User: The target is 6-phosphogluconolactonase from a Gammaproteobacteria bacterium.

Target sequence: MLQDSTKKLAFSIVESLNLSINKSNRASLVVSGGSSPIPLFNQLSKEKIDWSKVDILLCDDRVVASNHKHSNEGLVKKELMINFAKDAHYISIKSNPDKIIKLSKPFDVSILGIGLDGHFASLFQNLSNINDALNQDFDEQIIFTDPIGTPKYKRVTMNLSMILNSKRCILLACNKDKLDVVSDGMTNPNLPIHYLLNQDKVNIEIIN

Starting minibinder: MIAEEIFKAFSKLDSSNFKDIALALFRALQEARRKGKKKLTKEDAKEILNKLKEKFGLNEEEIKEIEKVLARYMPR

Predicted complex (target, then binder):
Amino acid sequence: MLQDSTKKLAFSIVESLNLSINKSNRASLVVSGGSSPIPLFNQLSKEKIDWSKVDILLCDDRVVASNHKHSNEGLVKKELMINFAKDAHYISIKSNPDKIIKLSKPFDVSILGIGLDGHFASLFQNLSNINDALNQDFDEQIIFTDPIGTPKYKRVTMNLSMILNSKRCILLACNKDKLDVVSDGMTNPNLPIHYLLNQDKVNIEIIN
Amino acid sequence: MIAEEIFKAFSKLDSSNFKDIALALFRALQEARRKGKKKLTKEDAKEILNKLKEKFGLNEEEIKEIEKVLARYMPR
């Protein structure tokens, strides 16, 4: 993703957040970890909006201490909650899942990544009860998992129906390999991303 | 919107780049419908088709399939 296009995307995202701030006095921003969103996080942090009215939350995290190198919370605090965005309110999916369940829905903007295995959030193919977790009509849940993924950790994740309860859903597929996984996921039901792409709740903005 | 149906519409064609076309159409539909538009305007549909024609060098069968998919999302 070119730096200019990253700035345009960041501006578009904060326009969406501002609409909700102006209408409802709050906005919600759901994010993912990983290296793909870091340039976007840095650009978002430099946008001049009233971040004190923005709730930032993860769609998933590893159940580790926030200063652990594999903590998505640590990454968000380091890369997003800086500059103007330091004033945002962070809601921990691992410590305060009930606050996320009670948060006003739909979420304003959700930003997702994709793994080379086709997972998003912590919705891996080998997750227990994965069929319910990937069912767009299942009750919205936050799931605590047994150790899973690479690296293998206990995780906490929104299920698909909760992620889909968003006004905007952005999928970062910022290289050729990731975009190929998205393309394969259009028809391959063994990839979790397939179910994000084959649903009728929210449009998916695919960014490369 | 169902990505699989878009992809399968093109997989019947003898086209070496049908996966890229299907993905591009899916992405264009998601973008056009994002801002609360449940139905495409005629102008949106024409713009999407023209962009795909310029990018991929479409044959007549590919154009017909794109038009069928677009029609699903237009008023009637």

Expert: All structures and effects on binding here are computed, and none has been tested by experiment.

User: What does A3R+F26I+Q30I do to the binder?

Expert: The modelled interface deteriorates sharply, leaving no reliable pose. In the parent sequence, A3 sits against the target's M186 and L197, F26 against L197 and I206, and Q30 against N203 and I204. Arginine may be too bulky for alanine's place, and isoleucine lacks phenylalanine's reach, but the effects cannot be separated.

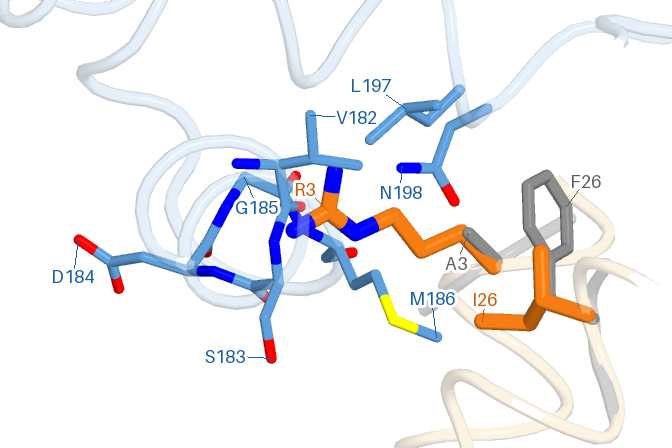
A3R and F26I are overlaid on the parent's pose near target M186, L197 and N198, with old side chains gray, new ones orange and target residues blue. The close-ups each come from a single predicted structure, whose polar contacts are dashed; only those that persist from model to model count as bonds in the text.

User: And L23M+Q30Y?

Expert: This variant is predicted to weaken binding greatly, and it has no dependable placement. L23, in the binder's second helix, originally rests on the target's L179 and M186. Methionine is also hydrophobic but more flexible, while tyrosine puts a large ring where Q30 meets target N203 and I204. Either could spoil the fit.

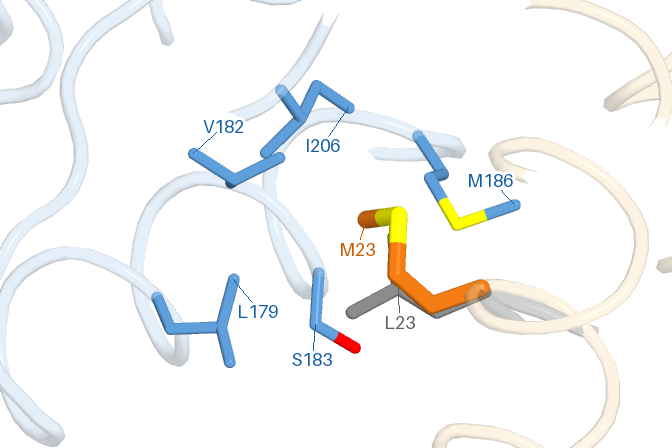
L23M is overlaid on the parent's pose near target L179 and M186.

User: What about M1L+L23N?

Expert: Affinity is expected to fall steeply, with no trustworthy binding mode. The binder's M1 hydrogen-bonds to target Q199 through its backbone, which leucine could also do. The likelier problem is polar asparagine facing the target's hydrophobic L179 and M186.

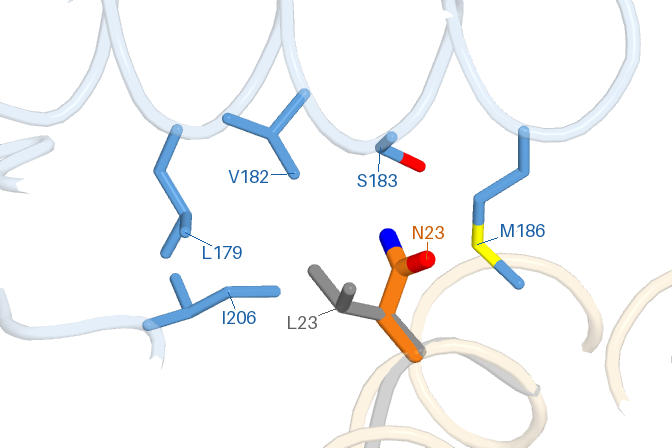
L23N is overlaid on the parent's pose near target L179 and M186.

User: How does A3S+F7W fare?

Expert: It is far inferior by the score, and its pose is uncertain. Both positions lie in the first helix, where A3 contacts target M186 and L197, and F7 contacts M186 and T187. Serine adds polarity and tryptophan adds bulk, and this patch may resist either.

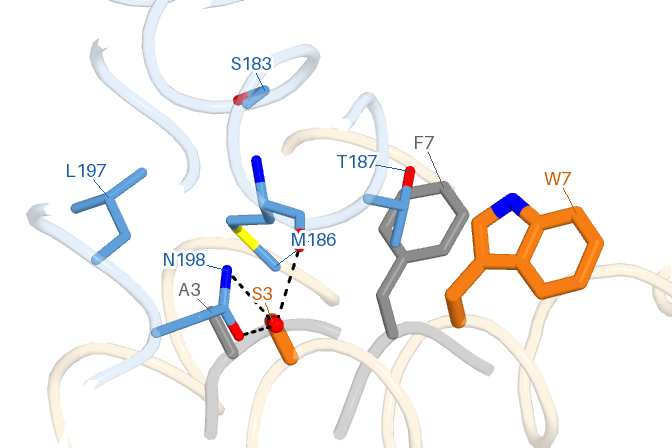
A3S and F7W appear with target M186, T187 and L197.

User: What happens with I2G+K19L?

Expert: The modelled interface deteriorates severely, and no convincing complex emerges. Glycine removes the side chain that binder I2 lays against target N198 and Q199, and may loosen the start of the helix. K19 only grazes target S183, so its contacts say little about the leucine.

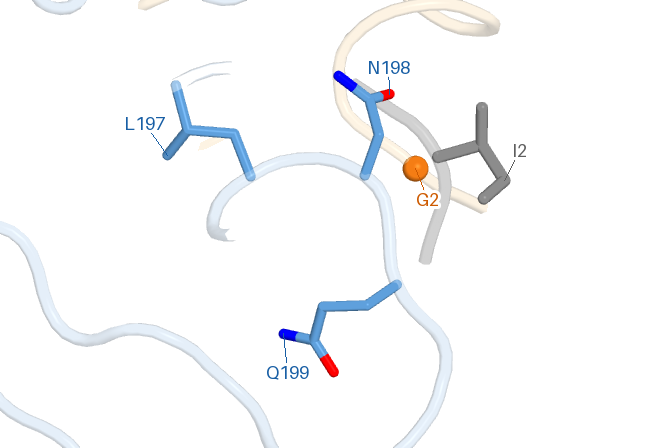
I2G appears with target N198 and Q199.

User: And F26I+R34N?

Expert: Much weaker binding is predicted, without a reliable pose. The binder's R34 forms a salt bridge with target E205, although it also lies near the positively charged R168. Neutral asparagine cannot keep that bridge, and F26I removes the ring lying on target L197 and I206. Both losses could matter.

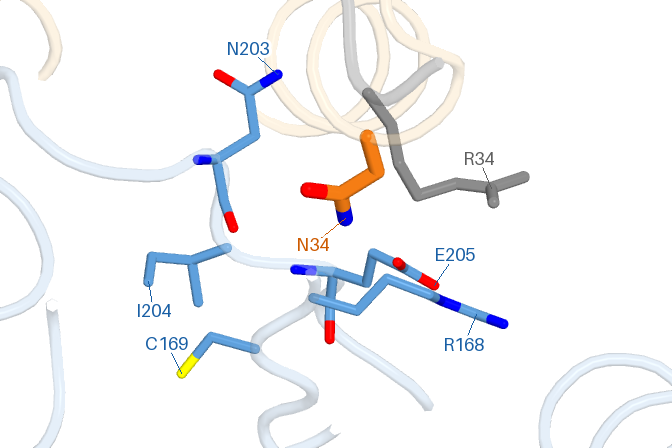
R34N is overlaid on the parent's pose near target R168 and E205.

User: What does M1G+R27K do?

Expert: The modelled interface improves, and this becomes the parent sequence. Like the arginine, K27 lies against target I206 and hydrogen-bonds to N208, though the bond to I206's backbone is absent in this model. G1 only brushes target N198, giving up the bond to Q199. Binder I2 also loses its packing, and A3 its backbone bond to target L197. These losses do not explain the gain.

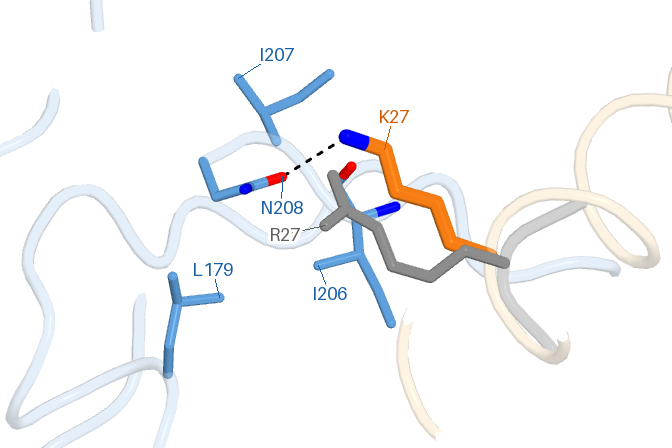
R27K appears with target I206 and N208.

User: What about F7G+T41S?

Expert: This pair is expected to enhance affinity, and both mutations are carried forward. Glycine leaves position 7 scarcely touching target M186 and T187, while loop position 41 has no stable target contact either way. Binder E4 now meets target H194, L23 reaches S183, and Q30 replaces R33 in bonding to N203. Removing the ring may let the helices settle differently, though its effect is not isolated.

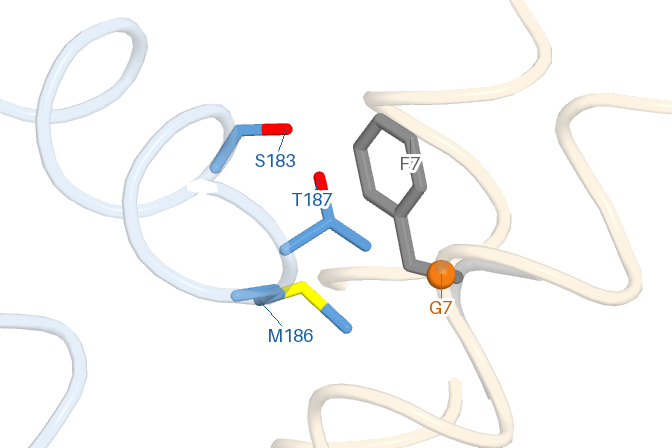
F7G appears with target M186 and T187.

User: How does G7Y+K51E compare?

Expert: Predicted binding is essentially unchanged, so the parent stays. Tyrosine restores packing on target M186 and T187, and binder E4 also reaches T187. However, binder K19 loses a salt bridge to target D184, and L23 leaves S183. Position 51, in the third helix, makes no lasting target contact. A ring at 7 thus seems tolerated but unnecessary.

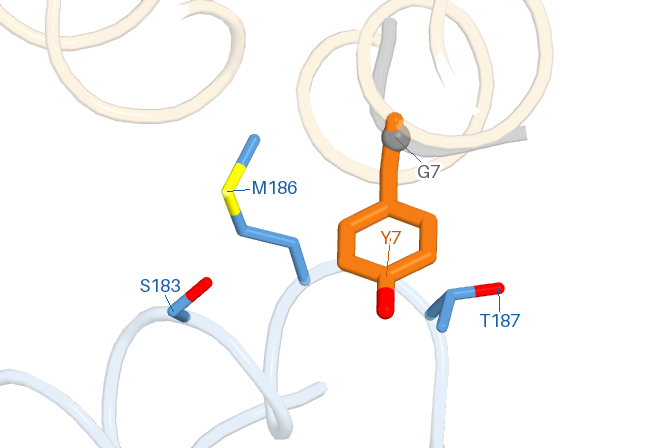
G7Y appears with target M186 and T187.

User: And K27R+E31K?

Expert: The variant is about level by the score and is not kept. In this comparison, lysine and arginine at 27 both lie against target I206 and hydrogen-bond to its backbone and to N208. Either long, basic side chain appears to serve. Position 31 has no consistent target contact with either charge.

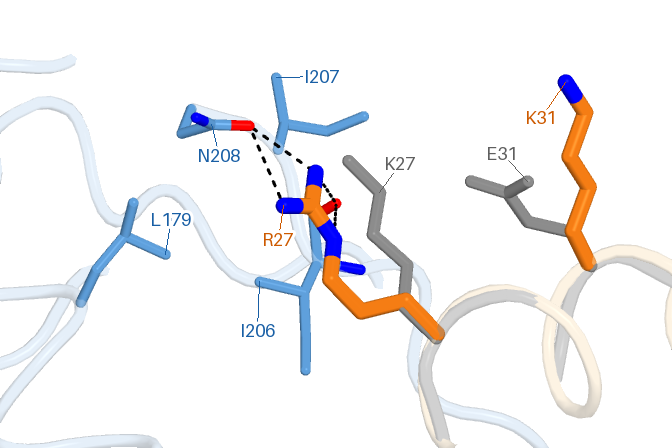
K27R and E31K are shown with target I206 and N208.

User: What happens with D20S+A22L?

Expert: A large reduction in affinity is expected. Serine removes a negative charge near target D180, and leucine packs against M186, which alanine only grazed. Both sound helpful, yet binder E4 loses its backbone bond to M186, and I6 loses its packing there. The larger residue at 22 may push the first helix away.

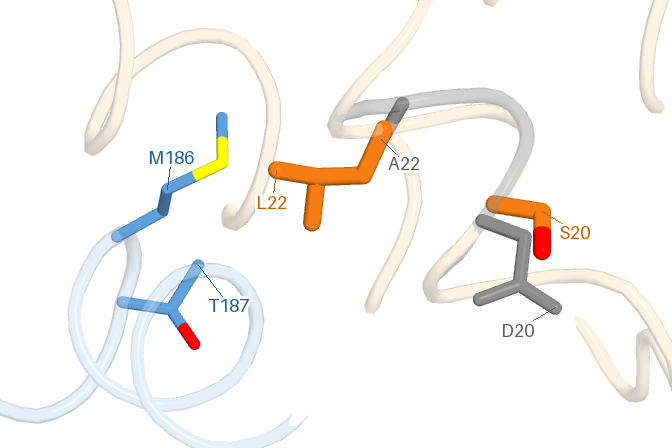
A22L and D20S are shown with target M186 and T187.

User: What about E4R+L23P?

Expert: The modelled interface deteriorates badly. R4 keeps a backbone hydrogen bond with target N198 but loses glutamate's contacts with M186 and H194. P23 still touches target L179 and S183 but misses M186, and proline tends to distort helices. Binder G1 and A3 also lose their bonds to N198, suggesting a wider shift.

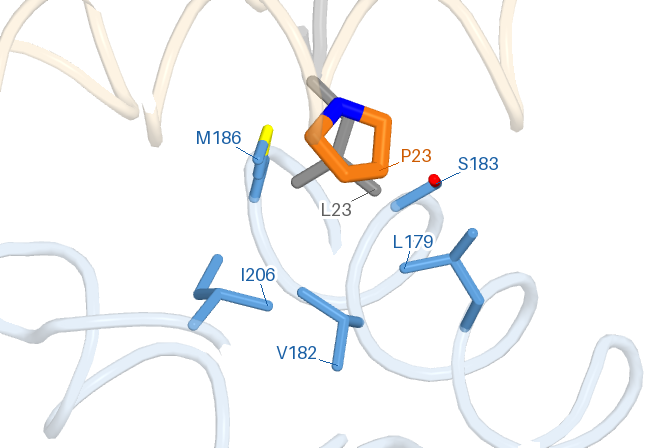
L23P appears with target L179, S183 and M186.

User: How does L23N+F26S fare?

Expert: It is predicted to weaken binding drastically, leaving no credible pose. In the parent, L23 and F26 together cover the target's L179, M186, L197 and I206. Smaller polar side chains would leave that hydrophobic surface poorly covered, a plausible reason for the loss.

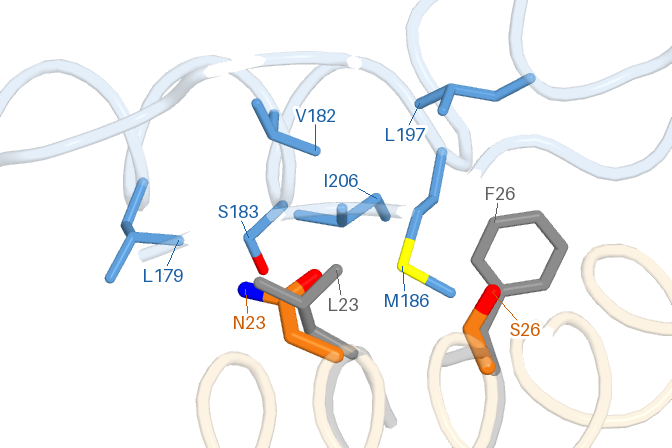
L23N and F26S are overlaid on the parent's pose near target M186, L197 and I206.

User: And A3V+E4K?

Expert: By the score, it is greatly inferior. V3 still contacts target M186 and L197, but it packs against N198 in place of alanine's hydrogen bond. K4 only skims N198 and loses M186 and H194, while binder L23 also slips off M186. Branching at 3 or charge reversal at 4 could be unseating the first helix.

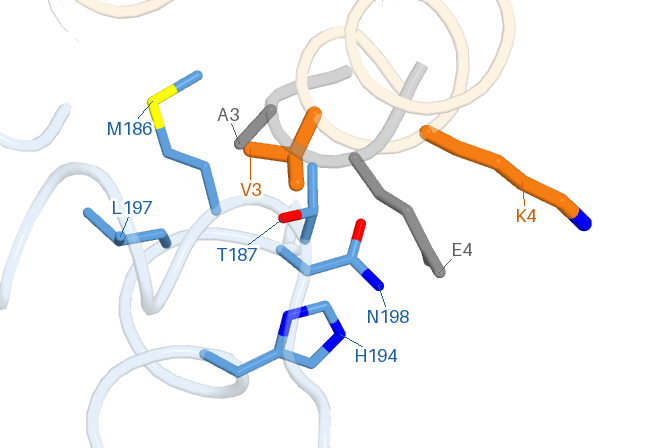
A3V and E4K appear with target M186, H194 and N198.

User: What does I2M+F10L+G57N do?

Expert: Binding is predicted to strengthen, and all three mutations enter the parent sequence. M2 touches target N198 as lightly as isoleucine did, and positions 10 and 57 have no persistent target contacts. Binder A22 now packs against target M186, while L23 leaves S183 and Q30 loses its bond to N203. The benefit may come from the binder's own fold, but the contacts leave that unresolved.

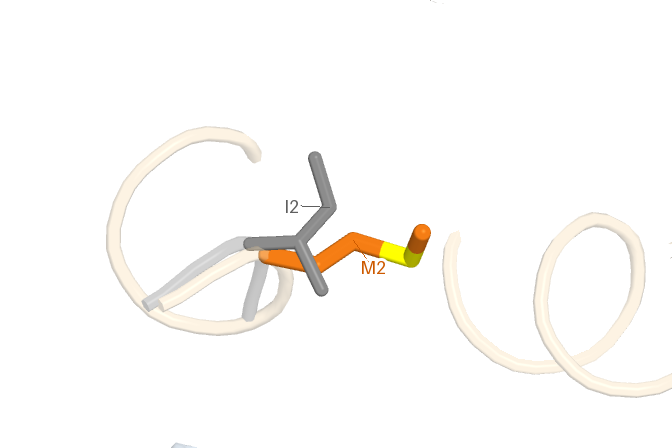
I2M is shown, with no target residue close enough to draw.

User: What about M2N+A22M?

Expert: The pair is expected to reduce affinity substantially. Position 2 remains in faint contact with target N198, but binder G1 loses its hydrogen bond there. M22 touches target S183 as well as M186. As with leucine, a larger side chain at 22 accompanies a worse result, which suggests crowding, though asparagine at 2 could also contribute.

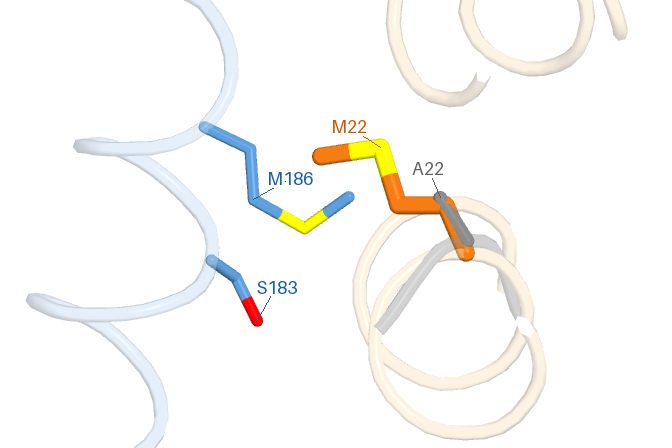
A22M appears with target S183 and M186.

User: And E4L+G7A+K27N?

Expert: The modelled interface deteriorates markedly. L4 keeps the bond to target N198 and meets T187, but loses H194 and the backbone bond to M186. A7 adds packing on M186. The shorter N27 contacts target I206 but no longer bonds to N208. The losses at 4 and 27 plausibly outweigh the new packing.

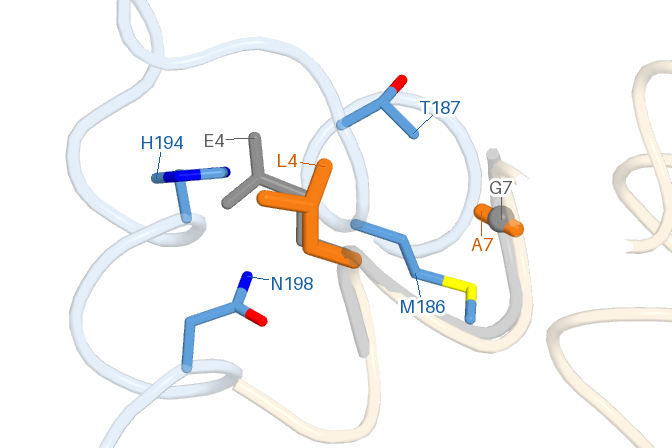
E4L and G7A appear with target M186, T187 and H194.

User: Which design is best overall, and what does this target want?

Expert: The best carries M1G+I2M+F7G+F10L+R27K+T41S+G57N. It has a confidently modelled interface and is far superior to the start by the score.

Final sequence: GMAEEIGKALSKLDSSNFKDIALALFKALQEARRKGKKKLSKEDAKEILNKLKEKFNLNEEEIKEIEKVLARYMPR

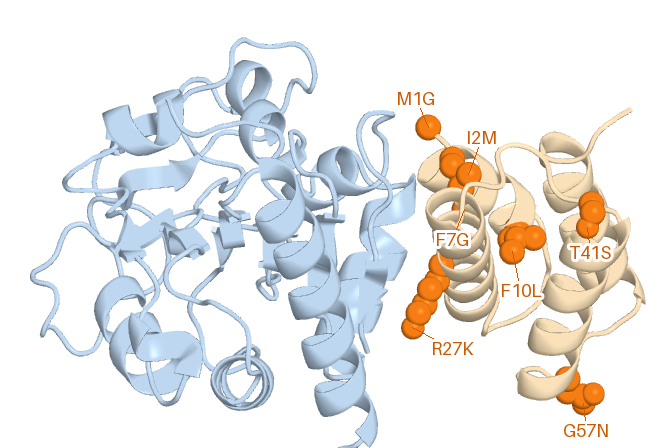
The whole final complex shows the target in pale blue, the binder in pale orange and mutated side chains as orange spheres.

The predictions favor hydrophobic cover centered on the target's M186. The binder's A3, I6, A22, L23 and F26 all contact it, with A3 also reaching L197, and F26 reaching L197 and I206. Alanine suits 3 and 22, leucine 23, and phenylalanine 26, while position 7 needs no large side chain.

Polar contacts surround this patch. The binder's G1, A3 and E4 make backbone-mediated bonds with target N198, and E4 also engages M186 and H194. Lysine or arginine at 27 reaches target I206 and N208, and Q30 meets N203 and I204. Binder K19, D20 and R34 form salt bridges with target D184, K176 and E205, respectively.

Because mutations always come in groups, lessons about single positions are inferences. The predictions favor keeping E4, Q30 and R34, and avoiding bulk at 3 or 22, polar residues at 23 or 26, and proline at 23.